# Designing a minibinder against ribonuclease VapC

The target was ribonuclease VapC from Intrasporangiaceae.

Target sequence: MIVLDASALVDVLVDAPTRLSIEEHLRSADEVLAPELLLIEAASALWRLQRGDLLTEADASEGVSALQRFPVTLVSHDLLLDHAWQLRHSHRITDAFYVALAAHLRVPLLTTDYRLARGVAGVSVISIA

Starting binder: GPDFDEDDPNFLDRAEAFFEEKFGDEDDDSKFAKAARNFIKRYNDFKDGGGDEDEEDLRFIARDILRYFQRQ

Backbone model:
């Protein structure tokens, strides 16, 4: 099992140079999990890429369609909130949900965000550059 | 590609300077040149107390342009 961060998922959705490395880690895992907020963060990132003129409207819409079909198990925030709150001094509250999930499951966290890779005690982080 | 640290308090100023140098040719109509020029306008609006984007949005926009530029 592996926990997927929004930054890594967005790289797959937009065919970034990191895509193949990310997909290799996902293929090697029996199950891919994330907090429910993954959908919100990925959609926000796609919209930002469109506003920044790095995606056309058609590409961004295709990215959202691919996001809806992406094979990921979404975990309810209710199960994660208490632990995520305890992490608020070390992480952004949104990142803390991914860290809390990876900690509860005792599995690696896959990300391309170096801020999420830093200072994570007790969680194995796979940081793709 | 350039080595940019998003946590650098000067990140937005450094990104702007890089975009002006790399994409300063007004005849360059590539999508990265257009995105970079649009970023410069948005960042100037932000510095003047205007615009629709906050600082975090601008950091993500600049990061995305820098990060995906190498795909060109």
């Amino acid at each position: 099992m592996i926990v997927l961060d929004a930054s890594a998922l967005v790289d797959v959705l937009v065919d970034a140079p990191t895509r193949l490395s990310i997909e290799e880690h996902l293929r090697s895992a029996d199950e891919v999990l994330a907090p429910e907020l993954l959908l919100i963060e990925a959609a926000s990132a796609l919209w930002r890429l469109q506003r920044g003129d790095l995606l056309t409207e058609a590409d961004a819409s295709e990215g959202v369609s691919a996001l809806q079909r992406f094979p990921v198990t979404l975990v309810s925030h209710d199960l994660l909130l208490d632990h995520a709150w305890q992490l608020r001094h070390s992480h952004r509250i949104t990142d803390a949900f991914y860290v809390a999930l990876a900690a509860h499951l005792r599995v690696p966290l896959l990300t391309t965000d170096y801020r999420l890779a830093r200072g994570v005690a007790g969680v194995s982080v796979i940081s793709i550059a | 590609g350039p080595d940019f640290d998003e946590d650098d308090p000067n990140f937005l100023d450094r990104a702007e300077a890089f975009f002006e140098e790399k994409f300063g040719d007004e005849d360059d109509d590539s999508k990265f040149a257009k995105a970079a020029r649009n970023f410069i306008k948005r960042y100037n609006d932000f510095k003047d107390g205007g615009g629709d984007e906050d600082e975090e949005d601008l950091r993500f926009i600049a990061r995305d342009i820098l990060r995906y530029f190498q795909r060109q």

All structures and binding effects described here were computed, and only experiments could confirm them.

## The binder's second and third helices

The first design carried K31Y in helix 2. The starting binder, which served as the current lead, had no reliable placement on the target, so K31 had no assignable partners. The substitution brought a predicted loss. The variant's position was just as uncertain, leaving no contacts to explain why tyrosine fared worse than lysine.

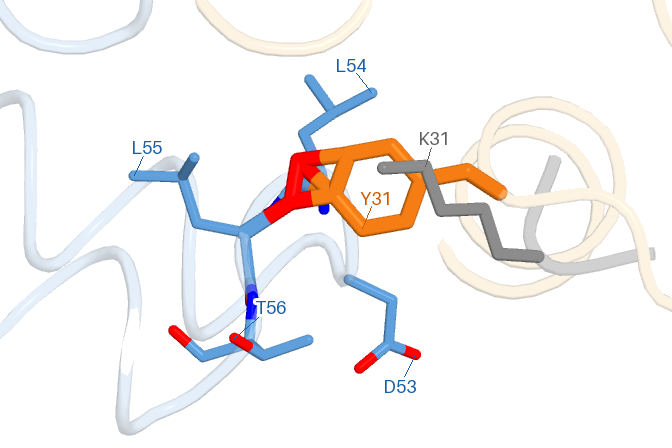
K31Y beside target D53, L54, L55 and T56, with the old side chain in gray, the new one in orange and target residues in blue. Dashes in these pictures mark polar contacts in a single prediction; only those that persist from model to model count as bonds in the text.

Next came I65L in helix 3, where the isoleucine's contacts were likewise unknown. This too was a predicted loss. Leucine keeps the size and hydrophobicity of isoleucine while moving the branch point, but without a settled complex the effect could not be traced.

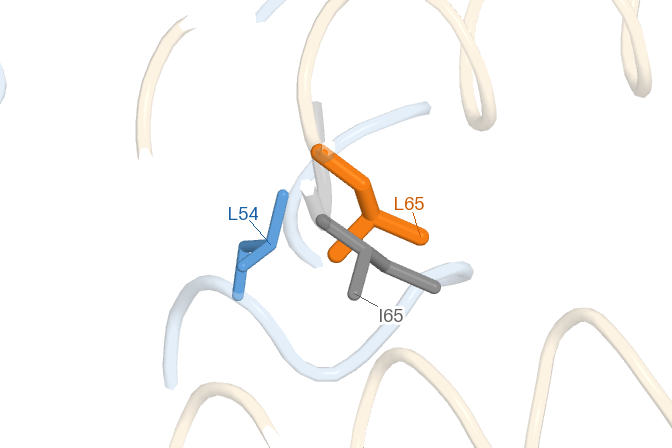
I65L next to target L54.

N38Q lengthened a helix 2 amide by one carbon, again at a position with no established partner. Predicted binding fell. The binder still had no definite position, and the cause stayed unclear.

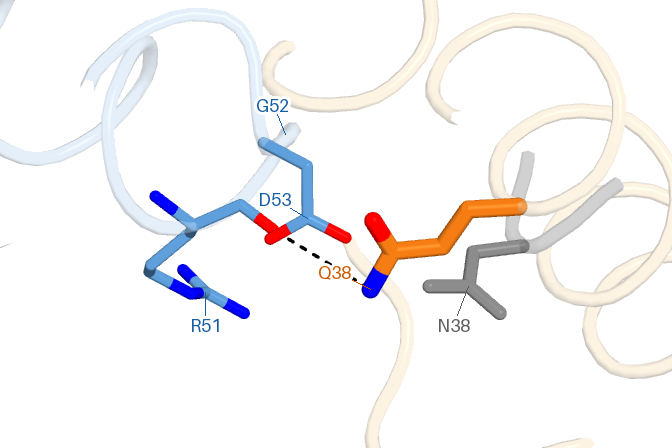
N38Q with target R51, G52 and D53.

I65W returned to the isoleucine in helix 3, this time with a bulky aromatic ring. The result was another predicted loss, with no trustworthy docking. Neither a reshaped nor a much larger hydrophobic side chain had helped here.

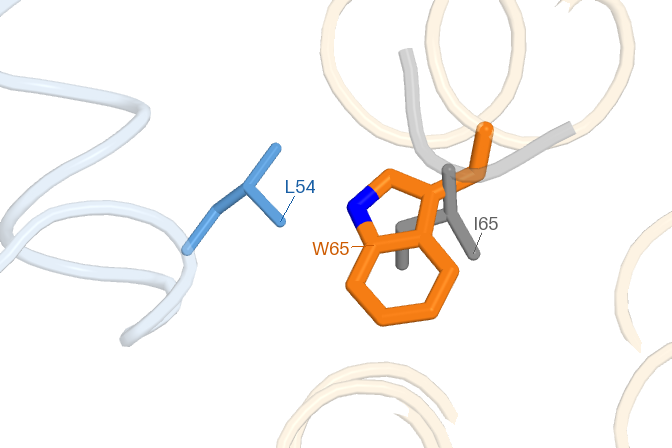
I65W near target L54, with the old binder overlaid on the new pose.

The following design combined E6D in the N-terminal loop with R67K in helix 3, neither original residue having a dependable contact. Predicted binding was essentially unchanged. Both substitutions preserved charge, the placement remained unresolved, and the starting binder stayed the current lead.

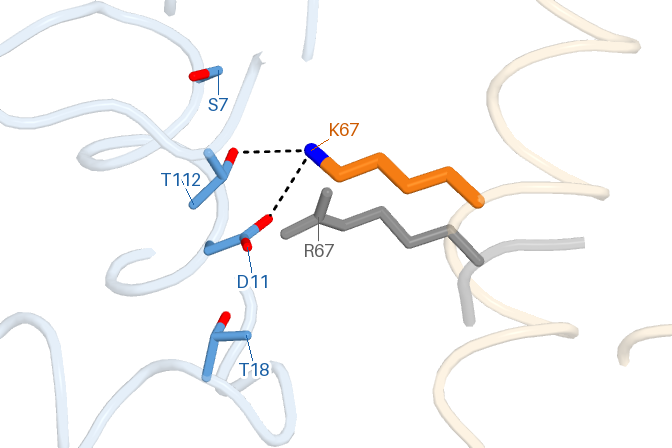
R67K with target S7, D11, T18 and T112.

## The C-terminal end of helix 3 and nearby positions

R71L replaced an arginine near the end of helix 3, whose partners were also undefined. It produced a large predicted gain and became the current lead. The binder now had a credible position, with L71 resting against target P17 and T18. A proline ring and a threonine methyl group offer a small nonpolar surface, which probably suited a compact aliphatic side chain better than a long, charged one.

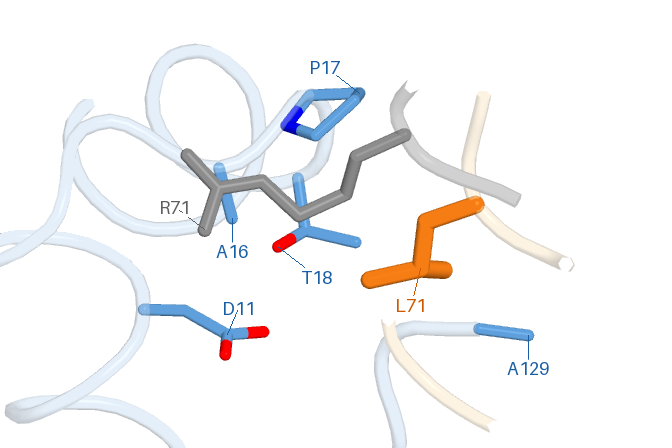
R71L among target D11, A16, P17, T18 and A129, with the old binder overlaid on the new pose.

A35I and Y68K were then made together. In the current lead, A35 in helix 2 lay against target D53, while Y68 in helix 3 hydrogen-bonded to target D11 and contacted V14, A16, L49 and L54. A large predicted loss followed, and the binder could no longer be placed reliably. Lysine might pair with D11, but it would be a poor stand-in for a ring among so many nonpolar groups. Isoleucine may also have crowded the space that alanine occupied, so neither substitution could be singled out.

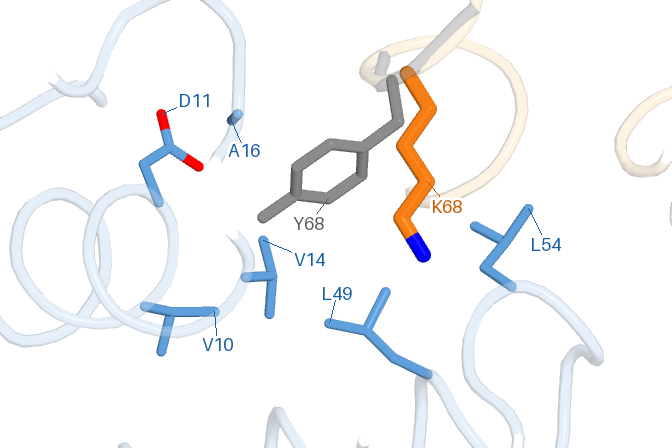
Y68K with target V10, D11, V14, A16, L49 and L54, the variant superposed on the earlier design's pose.

## The loops and the two ends of helix 3

Another pair, N10D in the N-terminal loop and E56D early in helix 3, altered residues that had no persistent contact with the target. The design gave a predicted gain and took over as the current lead, with both substitutions carried forward.

Neither new aspartate made a steady contact either. Elsewhere, binder D5 gained a hydrogen bond to target Y114, while binder R42 lost its salt bridge to target D53 and sat near the similarly charged R51. These mixed changes did not clearly explain the gain. Extra negative charge may have suited the arginine-rich site, or the binder may have shifted a little, but the two substitutions were never tested separately.

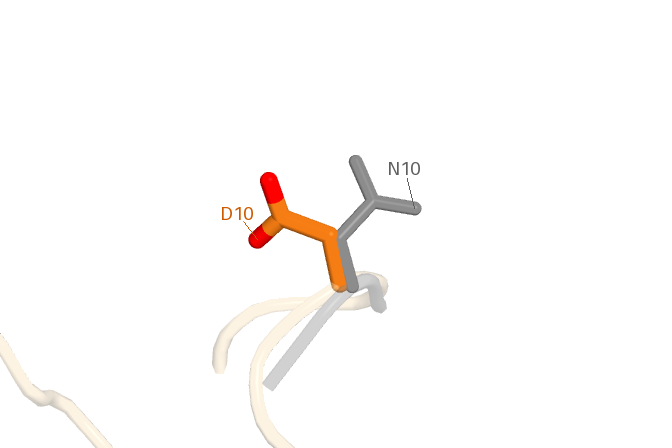
N10D, with no target residue near enough to be drawn.

L71F put an aromatic ring in place of the leucine that lay on target P17 and T18. The predicted loss was large. F71 met the same residues, and binder R42 even lost its unfavorable approach to target R51, so the contacts alone did not account for it. Shape was a plausible cause, since a flat, rigid ring may fit this spot less well than leucine's branched tip.

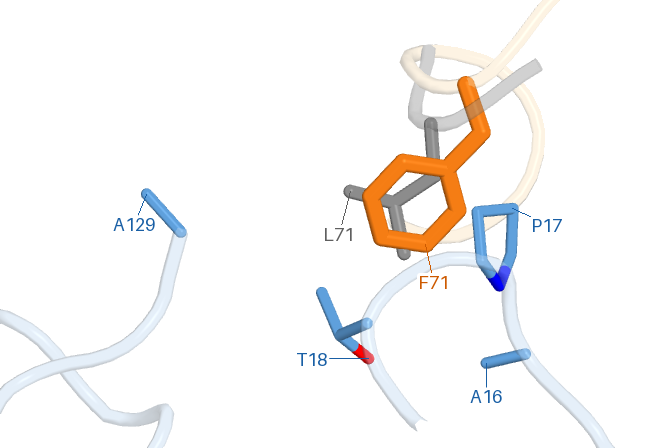
L71F with target A16, P17, T18 and A129.

L71F was tried again alongside E53D, which shortened a binder loop glutamate that had no lasting target partner; the leucine being replaced still contacted P17 and T18. Once more there was a large predicted loss. Binder D53 only grazed target R51, and F71 stayed on P17 and T18. Because L71F alone had done similar damage, it was the likely cause, and E53D evidently did not rescue it.

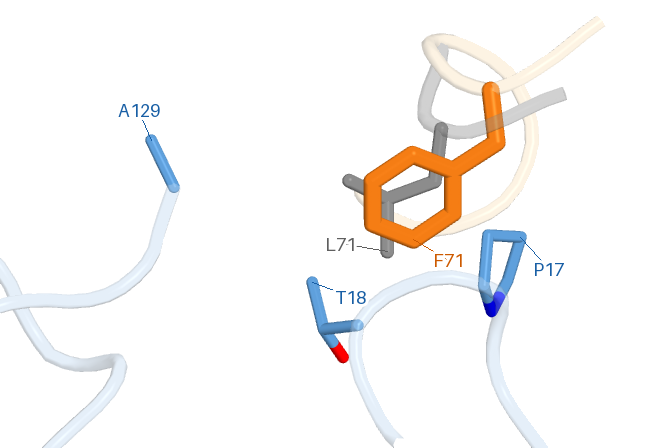
L71F, from the design that also carried E53D, beside target P17, T18 and A129.

G24P exchanged a flexible loop glycine, which made no regular contact with the target, for a rigid proline. There was no appreciable predicted gain or loss, and the current lead was kept. P24 did not engage the target either, which suggested that the loop tolerated stiffening without benefiting from it.

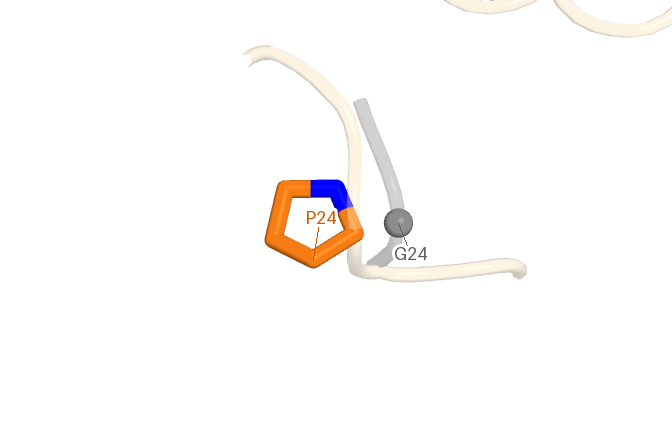
G24P, with no target residue within drawing range.

## The N-terminal loop and helix 2

E6R reversed the charge of a loop residue that formed a salt bridge with target R115. The outcome was a predicted loss. R6 found a new salt bridge to target D113 and lay against R115, but its positive charge was now close to both R92 and R115. Repulsion probably outweighed the new pairing.

Other contacts moved as well. Binder D5 settled against target Y114, A35 shifted from target D53 to L54, and N38 met target G52. Binder R42 lost its hydrogen bond to the backbone of target R51, and Y68 lost contact with target L49.

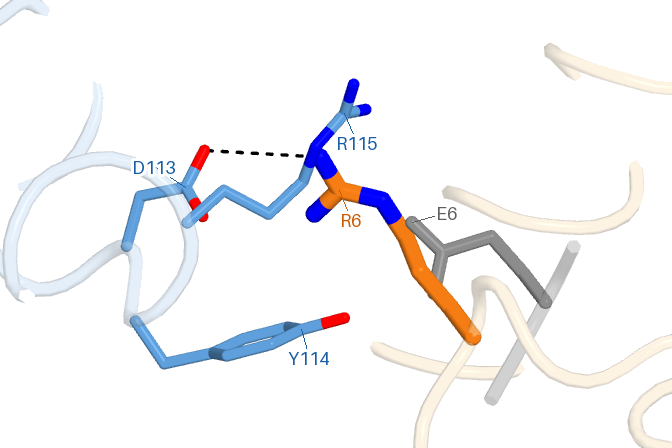
E6R with target D113, Y114 and R115.

N44Q extended a helix 2 asparagine that had no stable contact across the interface. Predicted binding stayed about level, so the substitution was not kept. Q44 also lacked a target partner. Binder D5 traded its hydrogen bond to target Y114 for a salt bridge with R115, apparently to little net effect.

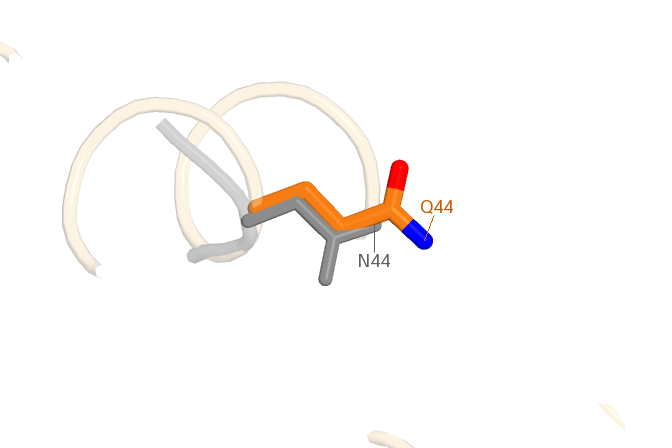
N44Q, with no target residue close enough to show.

The next design paired D5E with R42H. Binder D5 was hydrogen-bonded to target Y114, and R42 donated a hydrogen bond to the backbone of target R51 while lying close to that residue's positive charge. Together they gave a predicted loss.

E5 kept the Y114 bond and added a salt bridge to R115, whereas H42 made no sustained target contact. Binder A35 and N38 gained contacts with target L54 and D53, respectively, and binder E53 paired with target R51. Most of this looked favorable, so the contacts did not readily explain the result. Losing the backbone bond may have mattered, but neither substitution was tested alone.

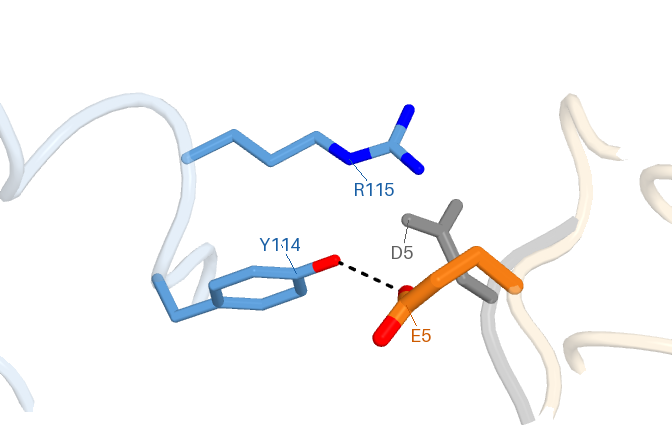
D5E beside target Y114 and R115.

## Along helix 3 to the C-terminus

I65L and Y68W changed neighboring turns of helix 3. I65 contacted target L54, and Y68 hydrogen-bonded to target D11 while nestling against V14, A16 and L49. This combination caused a large predicted loss and left the binder without a dependable placement. Tryptophan is bulkier than tyrosine and lacks its hydroxyl, so it may have fitted neither the nonpolar patch nor the bond to D11. However, I65L had already been unfavorable in the starting binder and could have contributed.

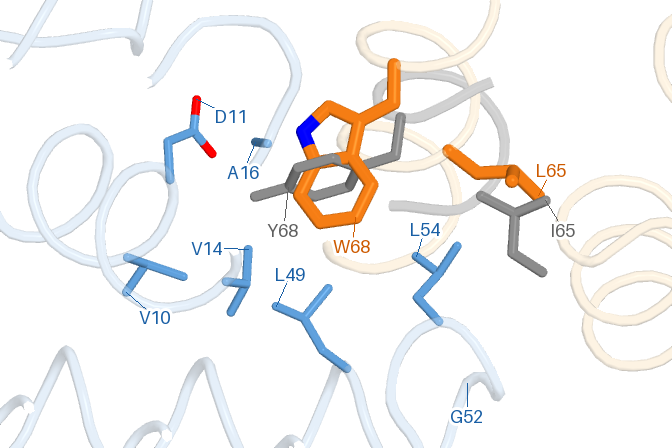
Y68W and I65L with target V10, D11, V14, A16, L49, G52 and L54.

Q72M replaced the terminal glutamine, which only brushed target P17. The predicted loss was large, and the complex again became uncertain. So light a contact did not explain an effect of this size. Whatever the cause, the benefit of a hydrophobic residue at position 71 did not extend to methionine next door.

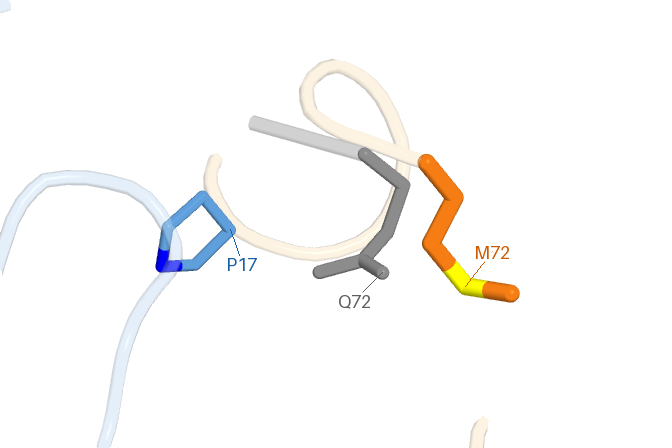
Q72M near target P17.

D64N removed the charge from a helix 3 aspartate that formed a salt bridge with target R48 and lay against L49. It delivered a predicted gain and became the current lead. N64 kept the L49 contact without the salt bridge. Burying a carboxylate beside a leucine is costly because it must shed water, so a neutral amide of similar size may have been the better fit.

The surrounding interface also adjusted. Binder D7 gained a salt bridge to target R118, and A35 moved from target D53 to L54. The backbone of target R51 now hydrogen-bonded to binder N38 instead of R42, and Y68 lost its contact with target L49. Any of these shifts could have influenced the result.

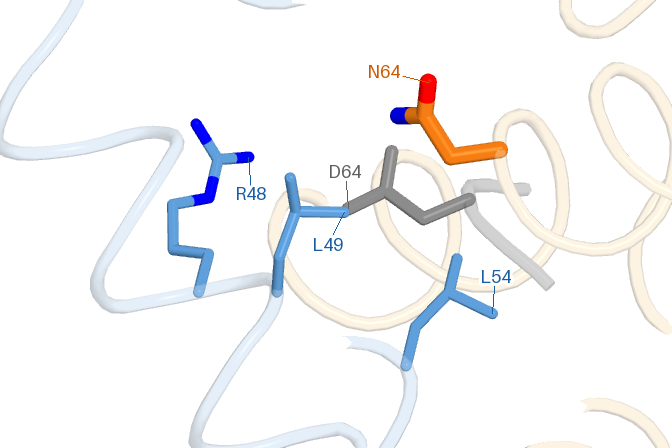
D64N with target R48, L49 and L54.

## What this target wants from a binder

The best design overall carried N10D, E56D, D64N and R71L. It showed a large predicted gain over the start and had a confidently modelled interface.

Final binder: GPDFDEDDPDFLDRAEAFFEEKFGDEDDDSKFAKAARNFIKRYNDFKDGGGDEDEDDLRFIARNILRYFQLQ

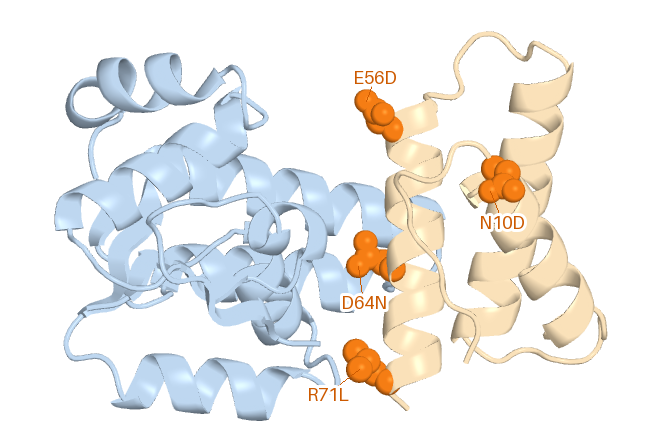
The whole final complex, with the target in pale blue, the binder in pale orange and side chains differing from the start as orange spheres.

The predictions favored a nonpolar center, supplied mainly by helix 3. Binder F60 covered target A45, R48 and L49, and I61 met L49, G52 and L54. Binder F32, A35, I65 and Y68 also gathered around target L54. Y68 combined ring contacts with a hydrogen bond to target D11, and both designs that replaced it had large predicted losses, though each carried a second substitution. At position 71, leucine was clearly preferred over arginine or phenylalanine against target P17 and T18.

Around that center, the modelled interface relied on complementary polar groups. Binder E6 and D7 paired with target R115, D7 also with R118, and D57 with R48 and R51. Binder R67 paired with target D11, N38 hydrogen-bonded to target D53 and the R51 backbone, and the backbone of D56 bonded to target R48. Binder R42 and R63 remained near like charges on target R51 and R115, although the one design that removed R42 did not help.

The predictions therefore favor keeping leucine at 71, tyrosine at 68, isoleucine at 65 and glutamine at 72, with acidic residues facing the target's arginines and a neutral amide at 64 beside L49. They argue against positive charge at position 6, against larger rings along the end of helix 3, and against assuming that every salt bridge is worth keeping.